The target was a putative endonuclease from Bacteroidota.

Target sequence: MSSYNFYTYILTNKSKRVLYTGITNNLERRLYEHYTGADQPNSFTHKYQCYYLIWFERYQHVQQAIDREKEIKGWLRKKKVGLIGETNPDWRFLNEDIVEWPPSK

Starting binder sequence: MTREELIELIKAGEKKALEVLKDNLEKEGIDAKILKVYGYIDKYDEDTYMFSFVAIYEDENGEIEHNFDPDYVLLDEEDAEFILKLIQ

Modelled complex:
Amino acid sequence: MSSYNFYTYILTNKSKRVLYTGITNNLERRLYEHYTGADQPNSFTHKYQCYYLIWFERYQHVQQAIDREKEIKGWLRKKKVGLIGETNPDWRFLNEDIVEWPPSK
Amino acid sequence: MTREELIELIKAGEKKALEVLKDNLEKEGIDAKILKVYGYIDKYDEDTYMFSFVAIYEDENGEIEHNFDPDYVLLDEEDAEFILKLIQ
């Protein structure tokens, strides 16, 4: 039972203009998948180079993460910016805290 | 799901995503130019894919923004592959 960790997260591109909200039970694997496109080369995040983690929250139960993802995903930029600013006011890319970045090819 | 149901998901989803964006812009008092709405598939779990929609608009400063429909449909691999062929 490895999945007592569920994450709702926000990715951005290098210019910090695109904000993508996602959910996963394995944040390290998911960041790798977004960057490489190996699982889905036509995904939104691969297409728009939206690989940089800027915010995340951990939940013990998957439904909590799903509910939060749906809420955040529907927000316009201003609300997402407010949320990010609460924990990451410098908009630092958090990938290196989670996984070796950039991933080896 | 049947192919007819999947085709209807695309049509209804495009309409709904536009309505969601319009409602959000009205709530925030933002005057924006809506540019397009399209569907996308993303991996959700090992055997499961998420199908949803994103609306693209130009904000008051001329910047391109994305607004995602918070709702999505979970599809198996076969259904997701069919949708991808139609929305490409």

Every structure and binding outcome here was predicted by computer rather than measured.

## Candidate 1

Following Ile41→His/Phe68→Gln in the binder, the target was predicted to be bound far worse than by the starting design, which remained the running best. Ile41, on the first strand, had made a backbone hydrogen bond to target Gln40. Phe68, on the third, had rested against target Tyr20, Phe44 and Lys73. The variant could not be placed reliably. Losing a ring from that aromatic patch was a plausible cause, but neither substitution was tested alone.

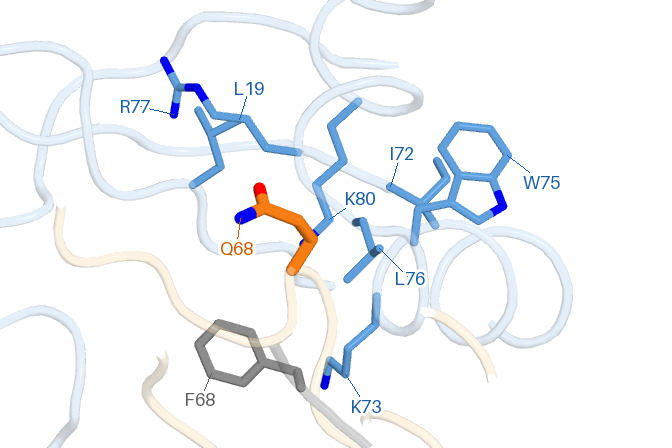
Phe68→Gln laid onto the earlier pose, with the old side chain gray, the new one orange and target residues, including Leu19, Lys73 and Trp75, blue. Here and below, any dashes link polar atoms that lie close in one sampled model; the text goes by what most predictions agree on, which may be fewer bonds.

## Candidate 2

For the Lys43→Glu variant, binding was expected to be far weaker than the running best's. Lys43, on the first strand, had leaned on target Asp39 and hydrogen-bonded through its backbone to target Arg30 and Gln40. No dependable complex emerged with glutamate, perhaps because the target's acidic Asp39 repelled it.

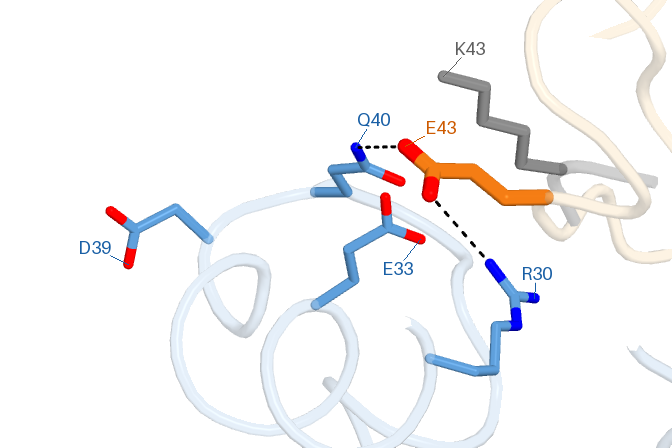
Lys43→Glu with target Arg30, Glu33, Asp39 and Gln40.

## Candidate 3

Under His66→Phe, predicted binding was better, and this became the running best. On the third strand, histidine had touched only target Phe44, whereas phenylalanine also reached target Val18 and Tyr48. A larger, nonpolar ring probably covered this hydrophobic patch more completely.

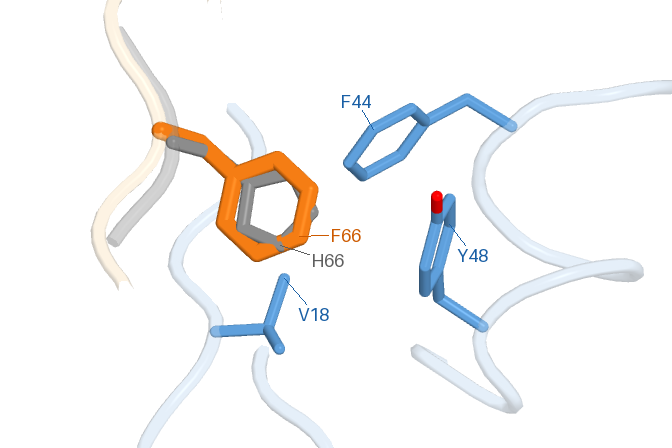
His66→Phe with target Val18, Phe44 and Tyr48.

## Candidate 4

In the Met50→Glu variant, the modelled bond with the target was stronger than in the running best, and the substitution was carried forward. On the second strand, methionine had only grazed target Tyr20 and Lys73. Glutamate formed a salt bridge with that lysine, while binder Tyr72 gained packing against target Glu69. These gains apparently outweighed placing the new negative charge close to Glu69.

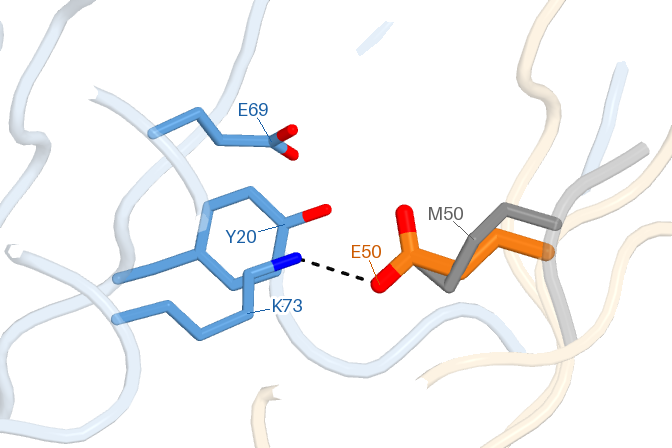
Met50→Glu with target Tyr20, Glu69 and Lys73.

## Candidate 5

With Glu14→Lys, the binder was predicted to bind less avidly, so Glu14 stayed. Neither residue at this first-helix position made a lasting target contact. Elsewhere, binder Leu25 met target Leu76, and the backbones of binder Ile41 and Lys43 gained hydrogen bonds to target Gln40, while Lys43 lost its packing against target Asp39. These mixed shifts did not explain the decline.

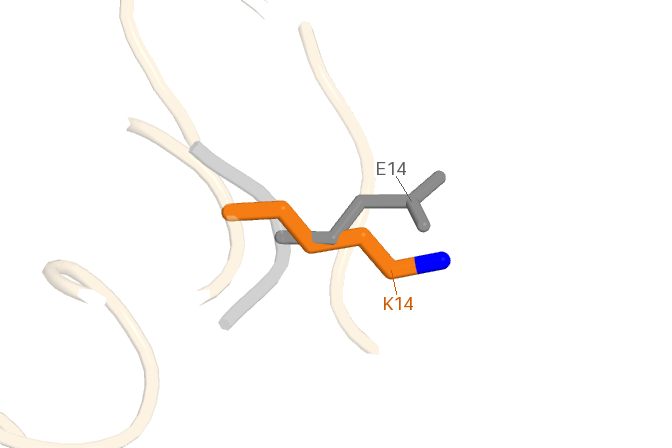
Glu14→Lys, with no target residue near enough to draw.

## Candidate 6

Had Asp42→Gln/Phe66→Glu been adopted, the target would have been held far more weakly, according to the prediction. Asp42, on the first strand, had made a hydrogen bond to target Tyr20 and a salt bridge with target Arg30. Binder Phe66 had covered target Val18, Phe44 and Tyr48. The variant found no convincing fit. Removing the first position's charge or putting a charge on the hydrophobic patch could each have been responsible.

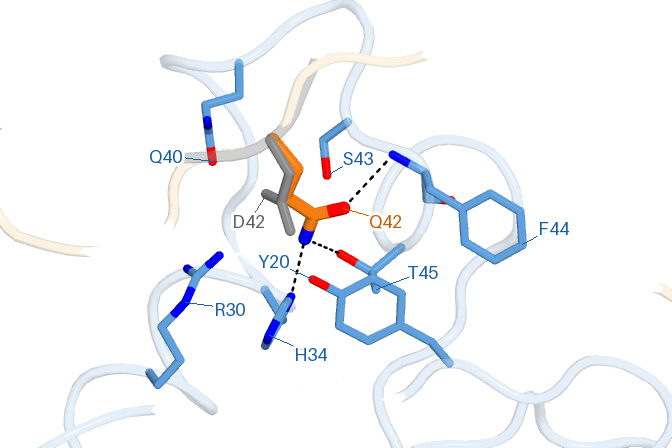
Asp42→Gln among target residues including Tyr20, Arg30 and Ser43.

## Candidate 7

Following Asp45→Glu/Ile56→Glu, the target was predicted to be bound better than by the running best, and both substitutions were kept. On the first strand, Asp45 had lacked a stable partner, but Glu45 made a hydrogen bond to target Thr24 and a salt bridge with target Arg29. Position 56, on the second strand, only brushed target Tyr48 before and after, while binder Tyr38 lost its packing against that residue. Glutamate's longer reach at position 45 was an appealing explanation, though no variant isolated it.

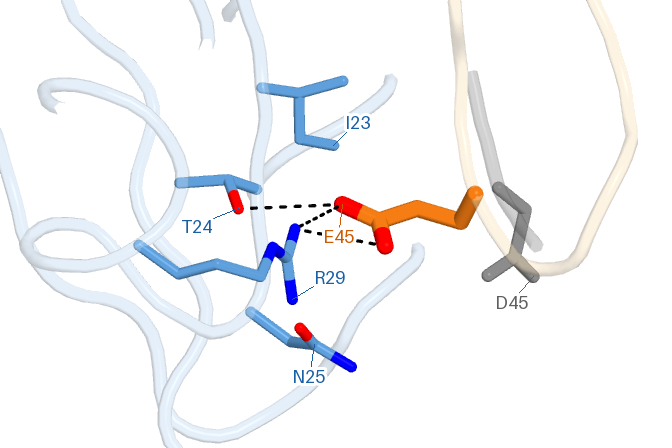
Asp45→Glu with target Ile23, Thr24, Asn25 and Arg29.

## Candidate 8

For the Phe68→Arg variant, expected binding was far weaker than the running best's. Arginine still lay against target Tyr20 and Lys73 and added a hydrogen bond to the backbone of target Thr21. However, it lost target Phe44 and brought a positive charge beside Lys73. Binder Glu65 gained a salt bridge with target Arg77, but binder Asp42 lost its bridge to target Arg30, and binder Tyr72 no longer packed against target Glu69 and Lys73. As the earlier glutamine had hinted, this site seemed to need a nonpolar ring, and Phe68 stayed.

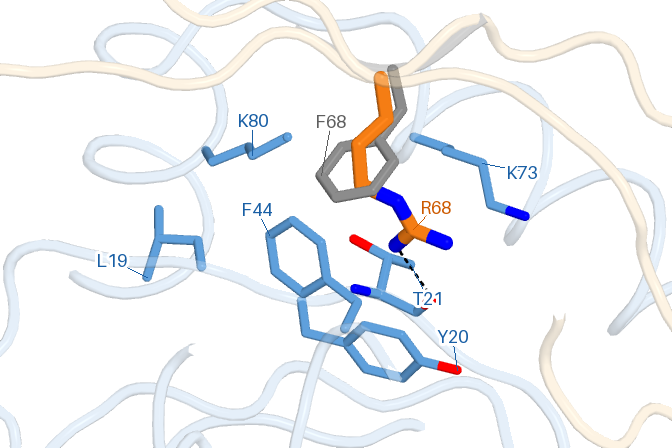
Phe68→Arg among target residues including Tyr20, Thr21, Phe44 and Lys73.

## Candidate 9

Under Lys27→Glu/Thr48→Ile, computed binding was essentially unaffected, and neither substitution was kept. Position 27 lay on the first helix and position 48 on the second strand. Neither engaged the target consistently before or after, which probably explained why such different side chains were tolerated.

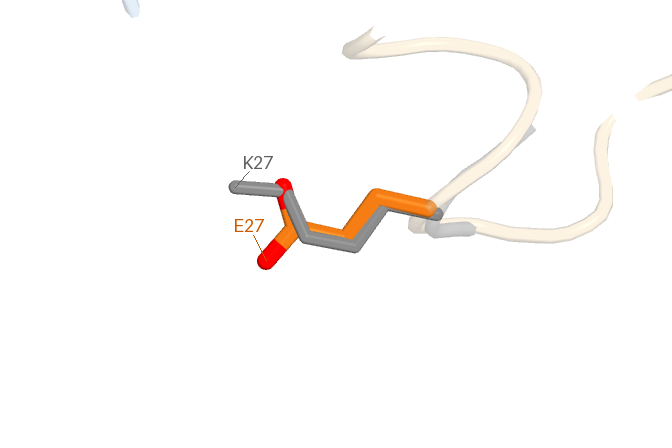
Lys27→Glu, with no target residue within drawing range.

## Candidate 10

In the Lys27→Glu/Glu63→Asn variant, the modelled bond was about as strong as in the running best, which stood. On the third strand, Asn63 kept the packing against target Arg17 but gave up the salt bridge. Binder Glu27 skimmed target Lys79, and binder Glu28 gained a salt bridge with it. Either the bridge to Arg17 mattered little or the new one compensated.

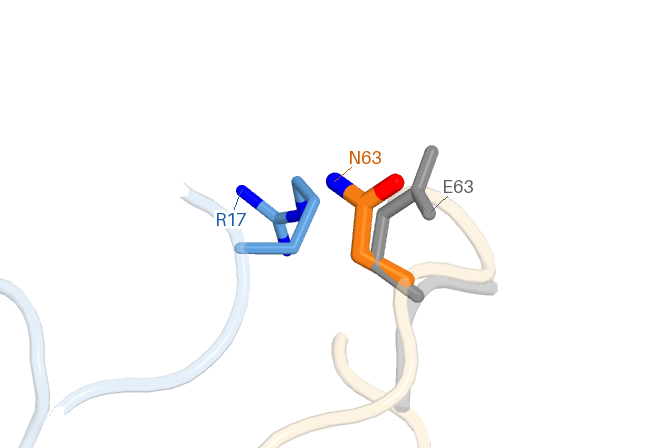
Glu63→Asn with target Arg17.

## Candidate 11

With Tyr57→Leu/Tyr72→Asp, the binder was expected to bind far less avidly, and the pair was dropped. Tyr57, on the second strand, had pressed against target Leu76. Tyr72, in a loop, had hydrogen-bonded to target Glu69 and lain across target Glu69, Lys70 and Lys73. The variant's placement was uncertain. A short aspartate might have lost that packing and repelled Glu69, although the smaller leucine could also have contributed.

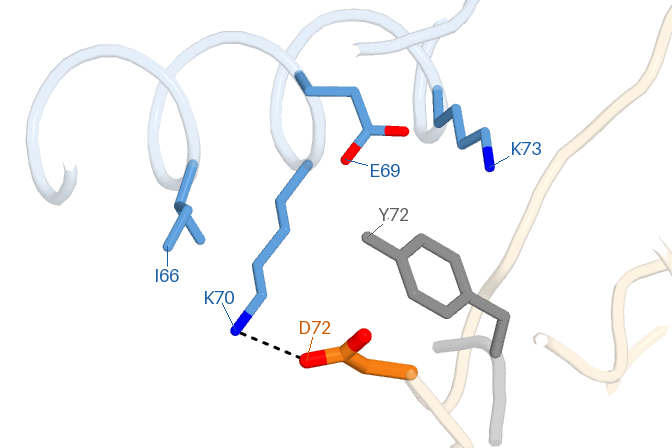
Tyr72→Asp with target Ile66, Glu69, Lys70 and Lys73.

## Candidate 12

Had Asp47→Gly/Thr48→Ile been adopted, the predicted hold on the target would have been about equally tight. Neither loop position 47 nor its strand neighbour had a persistent target partner in either form. Binder Lys43 gained a salt bridge with target Glu33, without evident benefit.

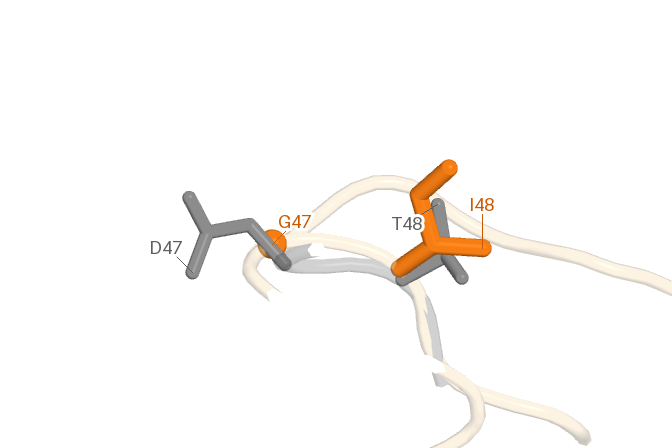
Asp47→Gly/Thr48→Ile, with no target residue close enough to show.

## Candidate 13

Following Asp31→Lys/Asp69→Asn, the target was predicted to be bound about as well as by the running best, which was retained. Both positions lay in loops: 31 had no regular target contact, and 69 only grazed target Lys73 with either side chain. Binder Tyr40 and Lys43 gained packing against target Phe44 and Glu33 respectively, and the backbones of binder Ile41 and target Asn42 formed a hydrogen bond. The extra contacts brought no apparent advantage.

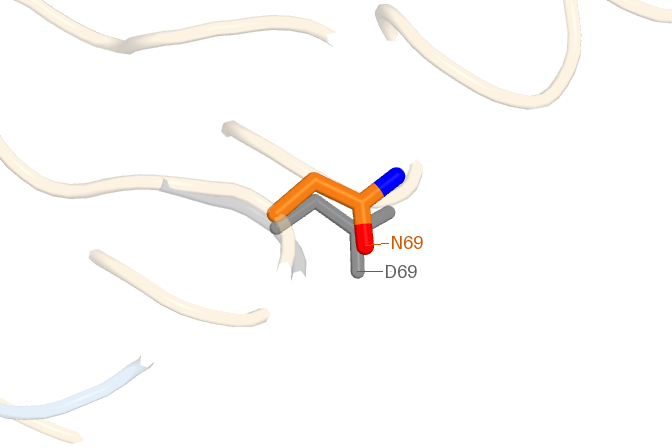
Asp69→Asn, with no target residue near enough to appear.

## Candidate 14

For the Lys27→Glu variant, expected binding was on par with the running best's, so Lys27 stayed. This helix position had no firm target contact before or after, though binder Glu28 again formed a salt bridge with target Lys79. Since that bridge gave no clear gain here, it had probably not been masking a real cost of Glu63→Asn.

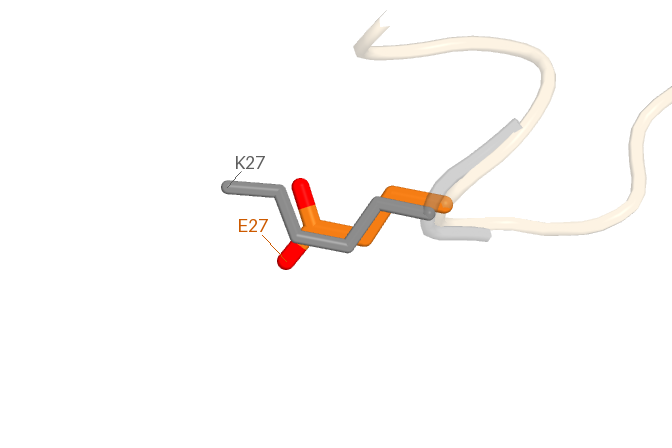
Lys27→Glu alone, with the target too distant to draw.

## Candidate 15

Under Asn24→Tyr/Tyr49→Ser, predicted binding was far worse, and the running best stood. Asn24, on the first helix, had hydrogen-bonded to the backbone of target Gly74 and nestled against target Leu76. Tyr49, on the second strand, had scarcely met target Gln40. No trustworthy arrangement emerged. A bulky tyrosine may not have fitted against the target's backbone, but removing the ring at position 49 might also have unsettled the binder's fold.

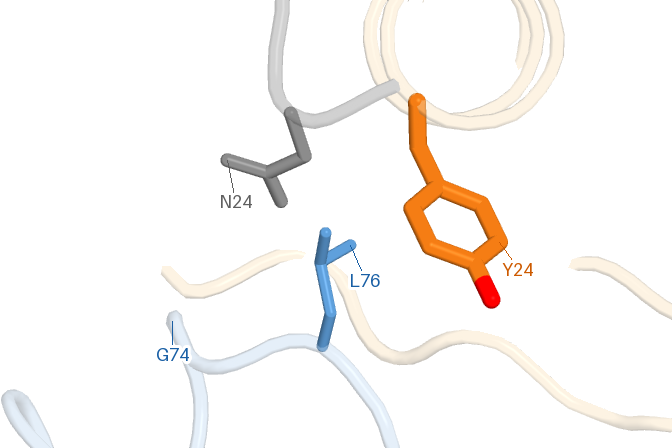
Asn24→Tyr with target Gly74 and Leu76.

## Candidate 16

In the Asp47→Gly variant, the computed bond was about as strong as in the running best, and the substitution was not kept. Neither loop residue held a stable target contact. The salt bridge between binder Lys43 and target Glu33 reappeared, again seeming to add little.

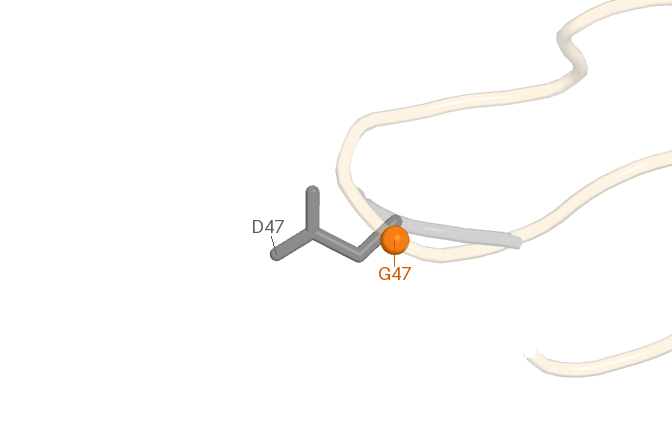
Asp47→Gly, with no target residue in drawing range.

## What this target favored

The overall best was candidate 7, carrying Asp45→Glu/Met50→Glu/Ile56→Glu/His66→Phe. It was predicted to bind far better than the starting design, with a confidently modelled interface.

Final binder sequence: MTREELIELIKAGEKKALEVLKDNLEKEGIDAKILKVYGYIDKYEEDTYEFSFVAEYEDENGEIEFNFDPDYVLLDEEDAEFILKLIQ

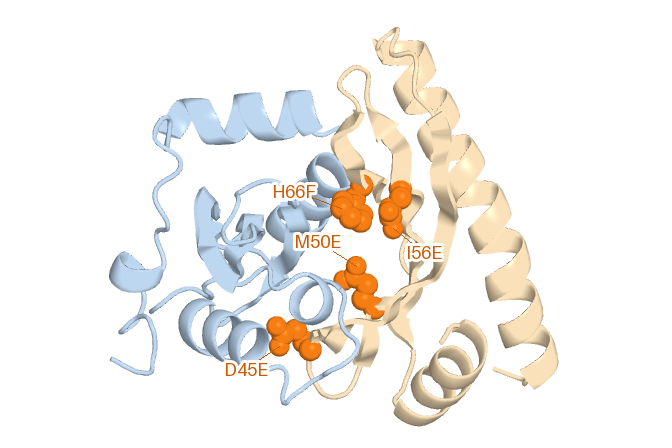
The whole final complex, with the target pale blue, the binder pale orange and the side chains that differ from the start as orange spheres.

The predictions favored nonpolar rings on the binder's third strand: Phe66 over target Val18, Phe44 and Tyr48, and Phe68 against target Tyr20, Phe44 and Lys73. Around these, they favored binder acids facing the target's basic residues: Glu50 with Lys73 and, judging only from paired substitutions, Asp42 with Arg30 and Glu45 with Arg29. They also favored keeping binder Lys43 beside target Asp39. Paired substitutions gave more tentative support to binder Asn24 and Tyr57 at the target's Gly74–Leu76 loop, and to binder Tyr72 at target Glu69.

The predictions disfavored arginine at binder position 68, glutamate at 43 and, for unclear reasons, lysine at 14. Pairs that replaced an interface ring with a polar or acidic side chain also fared badly. The substitutions tried at binder positions 27, 31, 47, 48, 63 and 69 made little difference, even when new contacts appeared elsewhere.